Target, phosphoribosyl-ATP pyrophosphatase: MTSSSTILQRLTQTIEARKSADPAHSYIAKLLSSNEDKVLKKIAEEAAETIMACKDNDREQIIYETADLWFHCLIMLARHDISPEAILSELERREGVSGIEEKLSRSQNQPEPTKAE

Starting nanobody binder, numbered sequentially along its chain: QVQLQESGGGLVQAGGSLRLSCAASGNHFERYEYGWYRQAPGKEREFVAGIYKDSTNYADSVKGRFTISRDNAKNTVYLQMNSLKPEDTAVYYCAALNLYNLEQYWGQGTQVTVSS

Co-folded model of the target and the binder:
């Protein structure tokens, strides 16, 4: 039976499931429970591999290495109890979507919104 | 989504060496965490060694004697077993774990017998 949840939700569930796994037997569990420098070094390594893929102009390797980088960032965020949604919200704040959503919310809650206020 | 086939098992005298191979077929060899497990008669399957990219782990009972490695060009994972003991006698299984959904795939196993 397949789930219709988003990929970020599914990856978060996978990473959370490994918080209780034996770090001696699981790569993800090791990164979640060991010295944080281990996952931080992996992030730097994957960033370098992404750079090299770009220098090679290798489309499939760029996608592969970028996905691996993002995955290790999700593990790092999980160590700090930060959900991927927090990152998405910060990006929306920088784009200005919050202002757009606030304006739409006032219109929906108050059909004569700014005029009535 | 990955199929695994072990080879290299056999009969060896105590103190000897064997190298097991696990040939992986299917897509995305590089995305899996690979491991070797073993099961002696009447015992539960136990972890032996694991590898993901450059990261390796070993059971305490095999540290210093066994080495796991991978060859991405050949889509193959290896277990080099040195200083073998009768206690190492078991069926050895290769496993692949999809880190993104935790689905796990197993090979058929290869028998290793260490005679005293």
């Amino acid at each position: 039976m397949t789930s219709s949840s988003t990929i970020l939700q599914r990856l978060t569930q996978t990473i959370e499931a490994r918080k209780s796994a034996d770090p001696a037997h699981s790569y993800i569990a090791k990164l979640l429970s060991s010295n944080e420098d281990k996952v931080l070094k992996k992030i730097a390594e994957e960033a370098a591999e992404t750079i090299m893929a770009c220098k090679d102009n290798d489309r499939e390797q760029i996608i592969y290495e970028t996905a691996d980088l993002w995955f290790h960032c999700l593990i790092m965020l999980a160590r700090h109890d930060i959900s991927p949604e927090a990152i998405l919200s910060e990006l929306e704040r920088r784009e200005g979507v919050s202002g757009i959503e606030e304006k739409l919310s006032r219109s929906q809650n108050q059909p004569e919104p700014t005029k009535a206020e | 989504q990955v199929q695994l086939q072990e080879s290299g098992g056999g009969l060896v005298q105590a103190g000897g060496s064997l190298r097991l191979s696990c040939a992986a077929s299917g897509n995305h060899f590089e995305r899996y965490e690979y491991g070797w497990y073993r099961q002696a008669p009447g015992k539960e399957r136990e972890f032996v060694a694991g590898i993901y990219k450059d990261s390796t782990n070993y059971a305490d009972s095999v540290k210093g004697r066994f080495t796991i490695s991978r060859d991405n060009a050949k889509n193959t994972v290896y277990l080099q077993m040195n200083s073998l003991k009768p206690e190492d006698t078991a069926v050895y299984y290769c496993a692949a774990l999809n880190l993104y959904n935790l689905e796990q795939y197993w090979g058929q196993g290869t028998q290793v017998t260490v005679s005293s």

The structures and binding effects described here are all computed predictions, not measurements.

## Round 1: Position 30

Change: E to Q at position 30, in the binder's CDR1. Predicted hold on the target: tighter. Q30 keeps the backbone hydrogen bond to target Y64 and now also rests against that residue, while binder K53 gains a salt bridge to target E65. Shedding a negative charge near this acidic part of the target plausibly helps. This variant becomes the current lead.

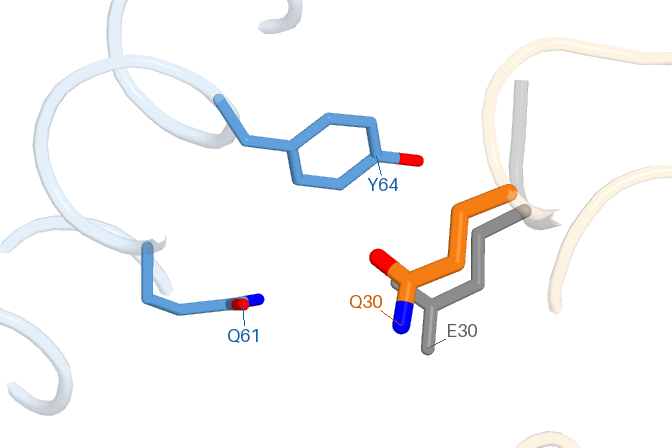
E to Q at position 30 near target Q61 and Y64, with the old side chain gray, the new one orange and target residues blue. Dashes in these pictures mark polar contacts in a single prediction; only those that persist from model to model count as bonds in the text.

## Round 2: Positions 30, 31, 57 and 97

There is reason to expect that Q to L at position 30, R to A at 31, N to K at 57 and L to V at 97 together weaken binding. L30 still touches target Y64 but loses the hydrogen bond. In CDR2, N57 hydrogen-bonds to target K30, whereas K57 brings a positive charge near that lysine and may be repelled. Positions 31 and 97 have little contact to lose. The current lead stays.

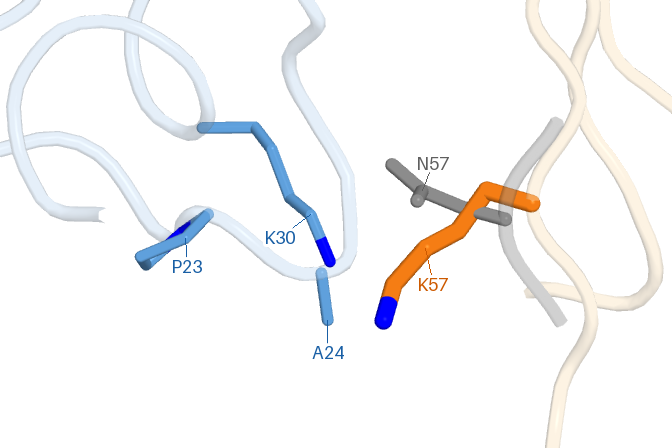
N to K at position 57, with target P23, A24 and K30.

## Round 3: Position 33

One mutation is made in CDR1: E to D at position 33. The predicted outcome is a steep decline in binding. E33 lies against target Y27 and hydrogen-bonds to its backbone, but the variant cannot be placed reliably on the target. Aspartate has the same charge and is one carbon shorter, so reach probably matters here. E33 is retained.

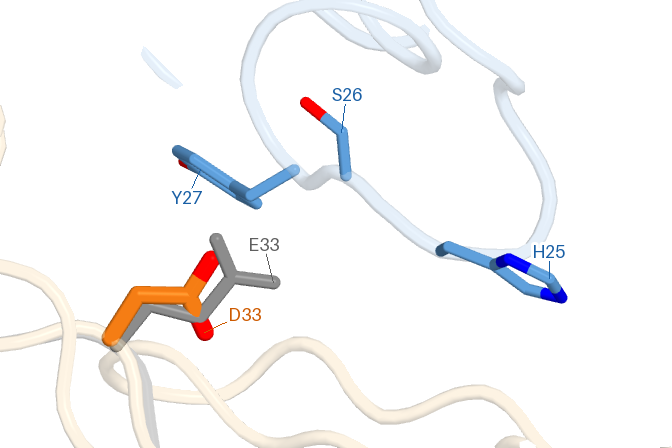
E to D at position 33, overlaid on the earlier pose, with target H25, S26 and Y27.

## Round 4: Positions 52, 56, 57 and 99

Change: Y to L at position 52, T to N at 56, N to Y at 57 and L to F at 99. Modelled hold: much looser. No dependable binding pose emerges. In the current lead, Y52 leans on target Y27 and hydrogen-bonds to target D68, a bond leucine's side chain cannot make. Phenylalanine might also crowd the spot L99 fills against target I28 and F71. The causes cannot be separated, and all four mutations are dropped.

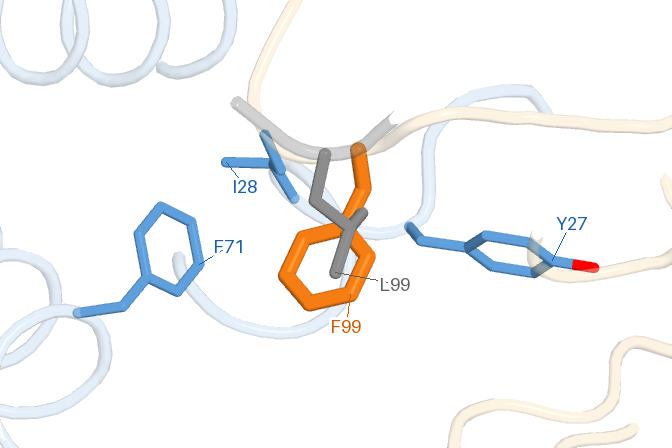
L to F at position 99, with target Y27, I28 and F71.

## Round 5: Positions 33, 52, 57 and 100

We can expect E to R at position 33, Y to W at 52, N to S at 57 and Y to D at 100 to make binding far weaker. Again the model settles on no convincing complex. The set reverses the charge at 33, removes the hydroxyl at 52 and puts a carboxylate where Y100, in CDR3, meets the target's hydrophobic L11 and F71. Any of these could be costly, and none is kept.

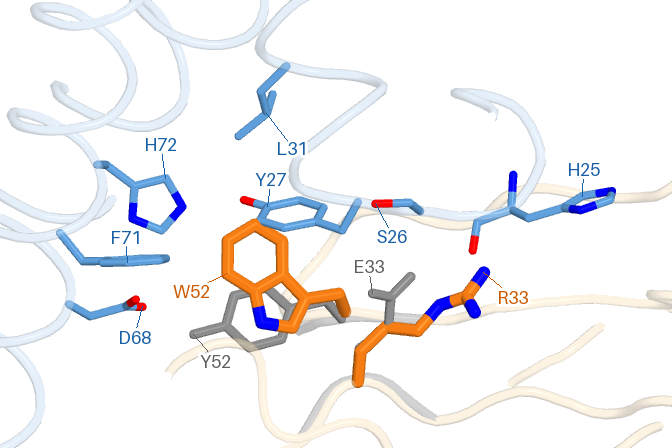
Y to W at position 52 and E to R at 33, overlaid on the earlier pose, with target residues including Y27 and D68.

## Round 6: Positions 30, 56, 100 and 102

The binder receives Q to V at position 30, T to D at 56, Y to W at 100 and L to N at 102. The computed outcome is a large decline. W100 keeps the tyrosine's contacts and adds target A67, while N102 adds a hydrogen bond to the backbone of target T14. However, positions 56 and 57 both lose their hydrogen bonds to target K30. New contacts do not guarantee a better design, and the current lead stands.

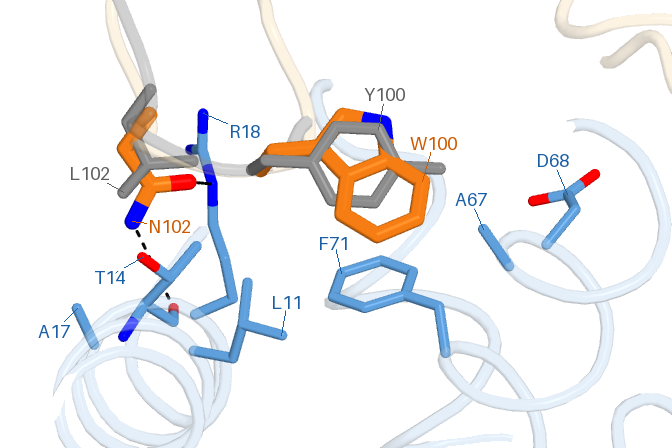
Y to W at position 100 and L to N at 102, with target residues including L11, T14, R18 and F71.

## Round 7: Positions 31, 53, 55 and 104

Change: R to I at position 31, K to R at 53, S to D at 55 and Q to E at 104. Predicted hold: tighter. R53 keeps the lysine's salt bridges to target E46, E65 and D68, and its broad guanidinium group may suit this acidic cluster better. D55 sits against target Y27 as serine does. I31 and E104 make no lasting contact, and T56 loses its bond to target K30. The contacts do not single out a cause, and all four mutations enter the current lead.

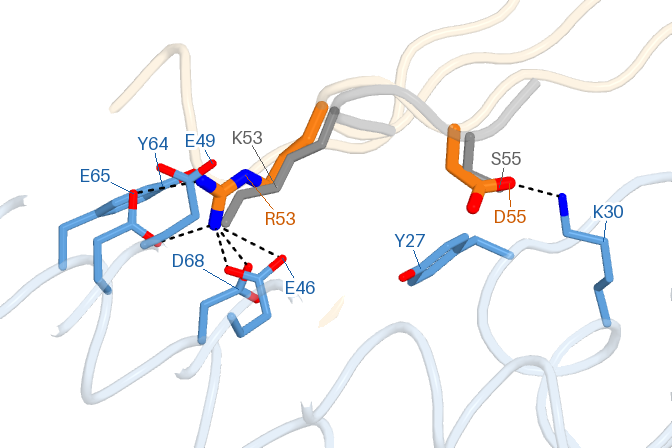
K to R at position 53 and S to D at 55, with target residues including Y27, E46, E65 and D68.

## Round 8: Positions 52, 55, 97 and 100

Y to V at position 52, D to L at 55, L to K at 97 and Y to K at 100 are together expected to weaken binding greatly. No trustworthy pose is found. Valine lacks the length and hydroxyl with which Y52 reaches target D68, and K100 brings charge to a hydrophobic patch. K97 could also be repelled by nearby target R18. The set is discarded.

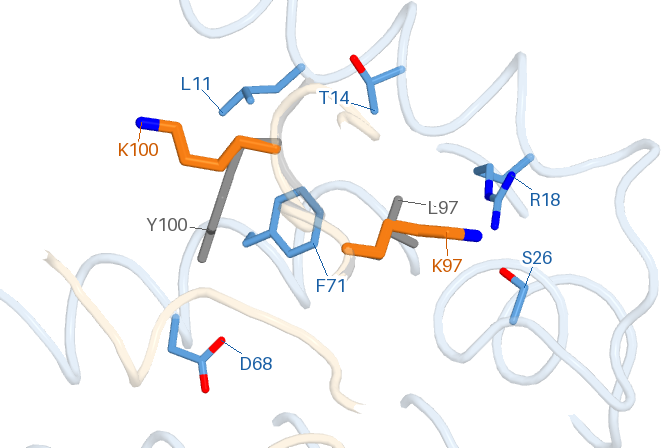
Y to K at position 100 and L to K at 97, overlaid on the earlier pose, with target residues including L11, R18 and F71.

## Round 9: Position 100

A single mutation is made: Y to R at position 100. The predicted outcome is a sharp decline. Y100 nestles against target L11 and F71, with a backbone hydrogen bond to target T14, whereas the arginine variant has no reliable placement. This mutation suffices to cause the loss, probably because a charged group is a poor partner for that nonpolar surface. Y100 stays.

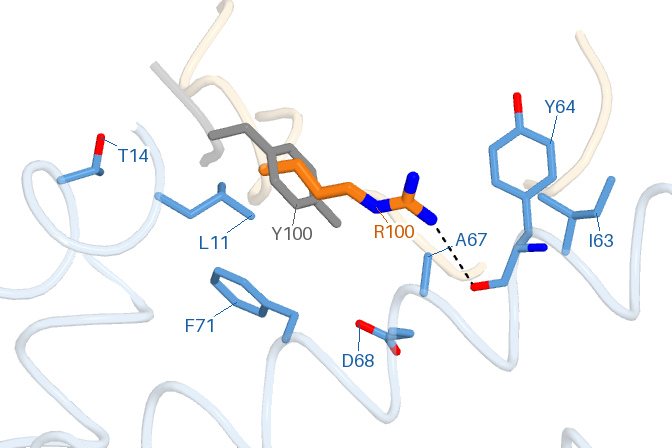
Y to R at position 100, with target residues including L11, T14 and F71.

## Round 10: Position 102

Change: L to R at position 102, in CDR3. Modelled hold: looser. L102 lies against target T14 and R18, but R102 only grazes target A17 and R18. Leucine can rest along the nonpolar stem of an arginine, while a second arginine is likely pushed away. Gains elsewhere, including a backbone hydrogen bond from binder N101 to target R18, do not compensate. L102 remains.

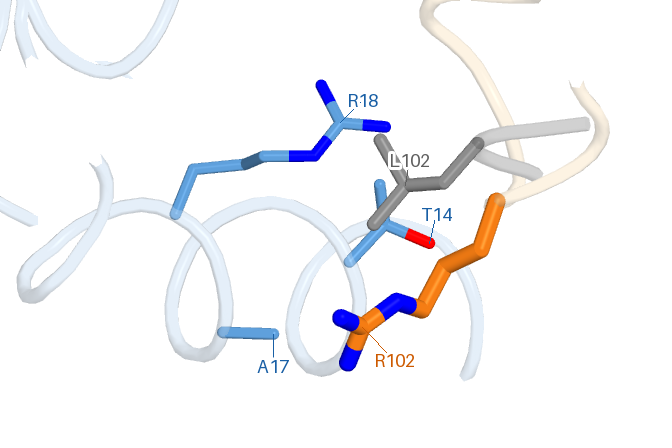
L to R at position 102, with target T14, A17 and R18.

## Round 11: Positions 28, 56, 57 and 99

There is reason to expect that H to N at position 28, T to E at 56, N to W at 57 and L to I at 99 together strengthen binding. In the current lead, N57 hydrogen-bonds to the backbone of target A24. W57 instead lays its large ring against target Y27 and K30, a plausible but unproven source of the gain. I99 keeps the leucine's contacts with target I28 and F71, and N28 and E56 make no persistent contact. All four are carried forward, and in this new lead D55 forms a salt bridge to target K42.

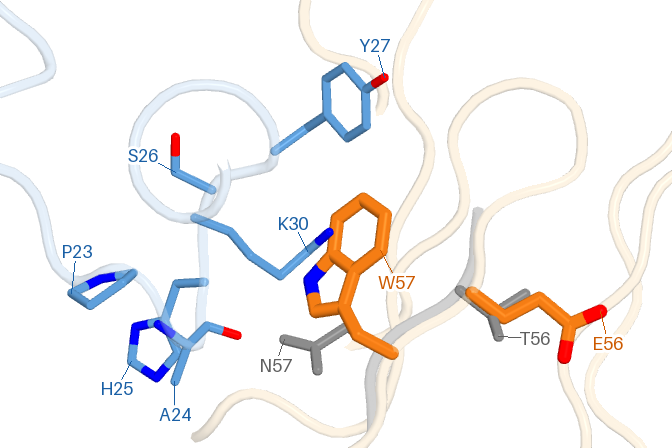
N to W at position 57 and T to E at 56, with target residues including A24, Y27 and K30.

## Round 12: Positions 52, 53, 55 and 100

Four mutations are made: Y to F at position 52, R to K at 53, D to W at 55 and Y to H at 100. The computed outcome is a large decline. K53 keeps its salt bridges and H100 keeps the tyrosine's partners. But F52, lacking the hydroxyl, loses target D68, and W55 trades the salt bridge to target K42 for contact with target K30, L31 and K38. These polar losses may outweigh the added surface. The current lead is unchanged.

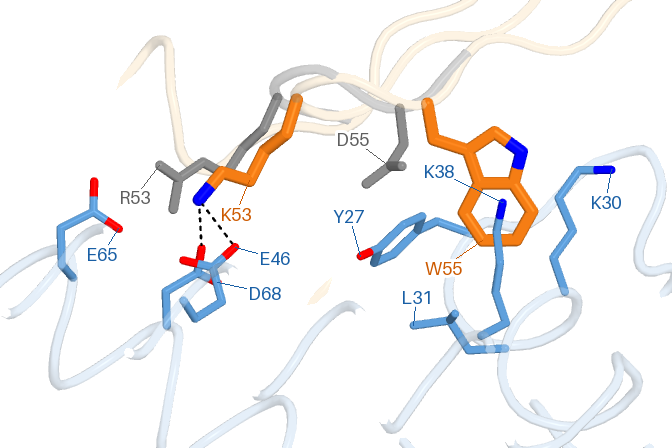
R to K at position 53 and D to W at 55, with target residues including K30, K38, E46 and D68.

## Round 13: Positions 33, 55, 57 and 102

Change: E to T at position 33, D to Y at 55, W to V at 57 and L to N at 102. Predicted hold: far looser. The variant has no credible pose. E33, D55 and W57 all touch target Y27, so much of the grip around that residue is altered at once. Threonine, like aspartate in round 3, may be too short for position 33. None of the mutations is adopted.

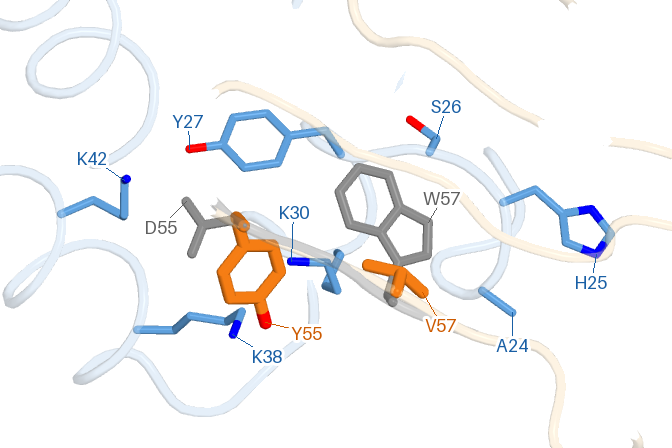
D to Y at position 55 and W to V at 57, overlaid on the earlier pose, with target residues including Y27, K30 and K42.

## Round 14: Position 101

N to S at position 101, in CDR3, is expected to leave binding about as strong as before. Both residues only brush target T14. Elsewhere, binder E33 loses its contacts with target Y27 and binder I99 loses target I28. Why this costs so little is unclear, which cautions against crediting E33's importance to its hydrogen bond alone. The current lead keeps N101.

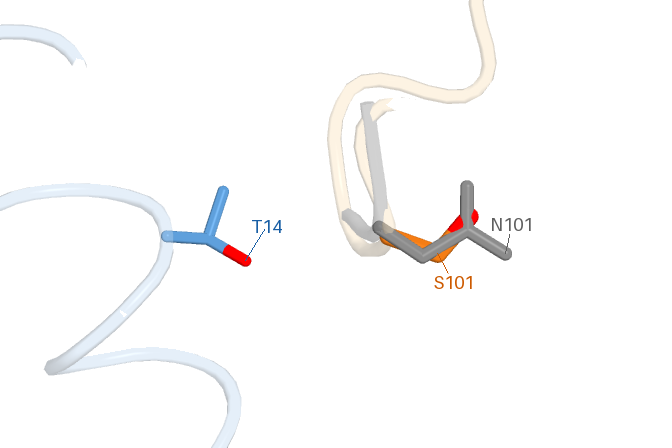
N to S at position 101, with target T14.

## Round 15: Position 100

The binder takes one mutation: Y to L at position 100. The predicted outcome is a steep decline. L100 still touches target L11 and F71 and keeps the backbone bond to target T14. I99 loses target I28, but that also happens harmlessly in round 14, so the contacts do not explain the drop. Tyrosine's size and shape may matter beyond simple hydrophobicity. Y100 is retained.

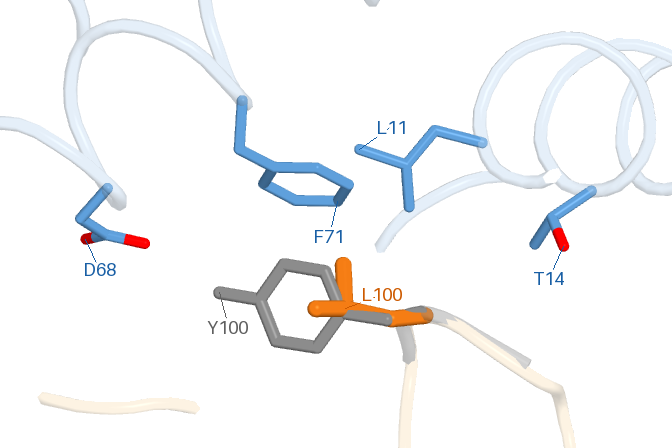
Y to L at position 100, with target L11, T14, D68 and F71.

## Round 16: Positions 53, 56, 57 and 99

Change: R to K at position 53, E to T at 56, W to N at 57 and I to L at 99, all restoring starting residues. Modelled hold: looser. K53 adds a salt bridge to target E49, T56 and N57 hydrogen-bond to target K30, and D55 switches its salt bridge from target K42 to K30. These polar gains apparently fail to replace what is lost, perhaps the tryptophan's contact with target Y27 or the arginine's with target Y64. The current lead stays.

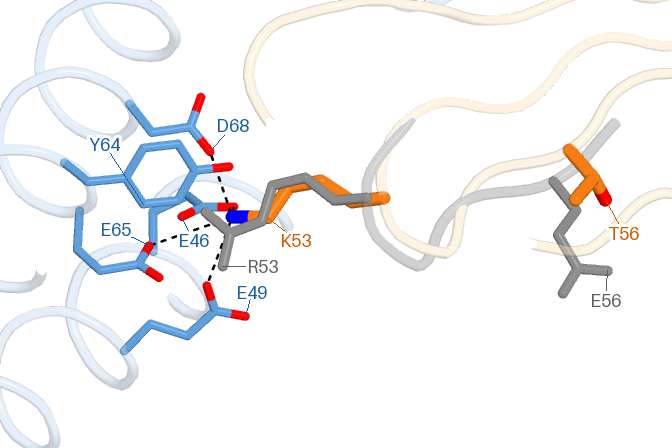
R to K at position 53 and E to T at 56, with target E46, E49, Y64, E65 and D68.

## Round 17: Position 30

We can expect Q to T at position 30 to make binding neither much stronger nor much weaker. T30, like Q30, rests against target Y64 and keeps the backbone hydrogen bond. This fits the idea that round 1 gains from removing a charge more than from glutamine itself. Q30 is kept.

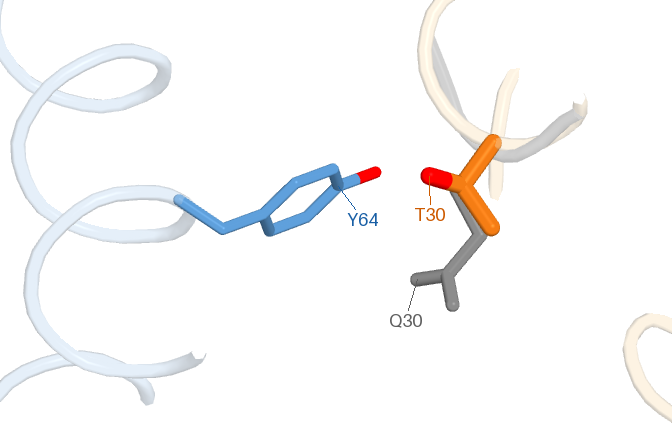
Q to T at position 30, with target Y64.

## What the predictions favor

The best design comes from round 11 and also carries the mutations of rounds 1 and 7. It is predicted to bind far better than the starting nanobody, although its modelled interface is only moderately certain.

Final sequence: QVQLQESGGGLVQAGGSLRLSCAASGNNFQIYEYGWYRQAPGKEREFVAGIYRDDEWYADSVKGRFTISRDNAKNTVYLQMNSLKPEDTAVYYCAALNIYNLEEYWGQGTQVTVSS

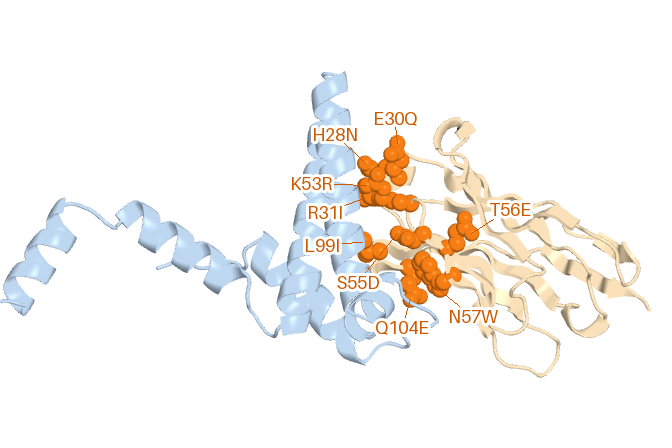
The whole final complex, with the target pale blue, the binder pale orange and side chains that differ from the start as orange spheres.

The predictions favor a binder whose CDR3 covers the target's nonpolar patch: tyrosine at 100 against L11 and F71, an aliphatic residue such as isoleucine at 99 against I28 and F71, and leucine at 102 against T14 and R18. In CDR1, they favor glutamate at 33 beside target Y27 and a neutral residue, glutamine or threonine, at 30 beside target Y64. Framework F47 adds contact with target H25.

In CDR2, the favored combination surrounds target Y27 with Y52, D55 and W57. Y52 also hydrogen-bonds to target D68, D55 pairs with target K42 despite the nearby target E45, and a positive residue at 53, arginine in the best design, faces target E46, E65 and D68. These preferences are less certain, because they are only tested in groups.

The clearest things to avoid are shortening E33, replacing Y100 with arginine or leucine, and placing arginine at 102 beside target R18. Every variant that replaces E33, Y52 or Y100 is predicted to bind far more weakly, so the predictions favor keeping all three.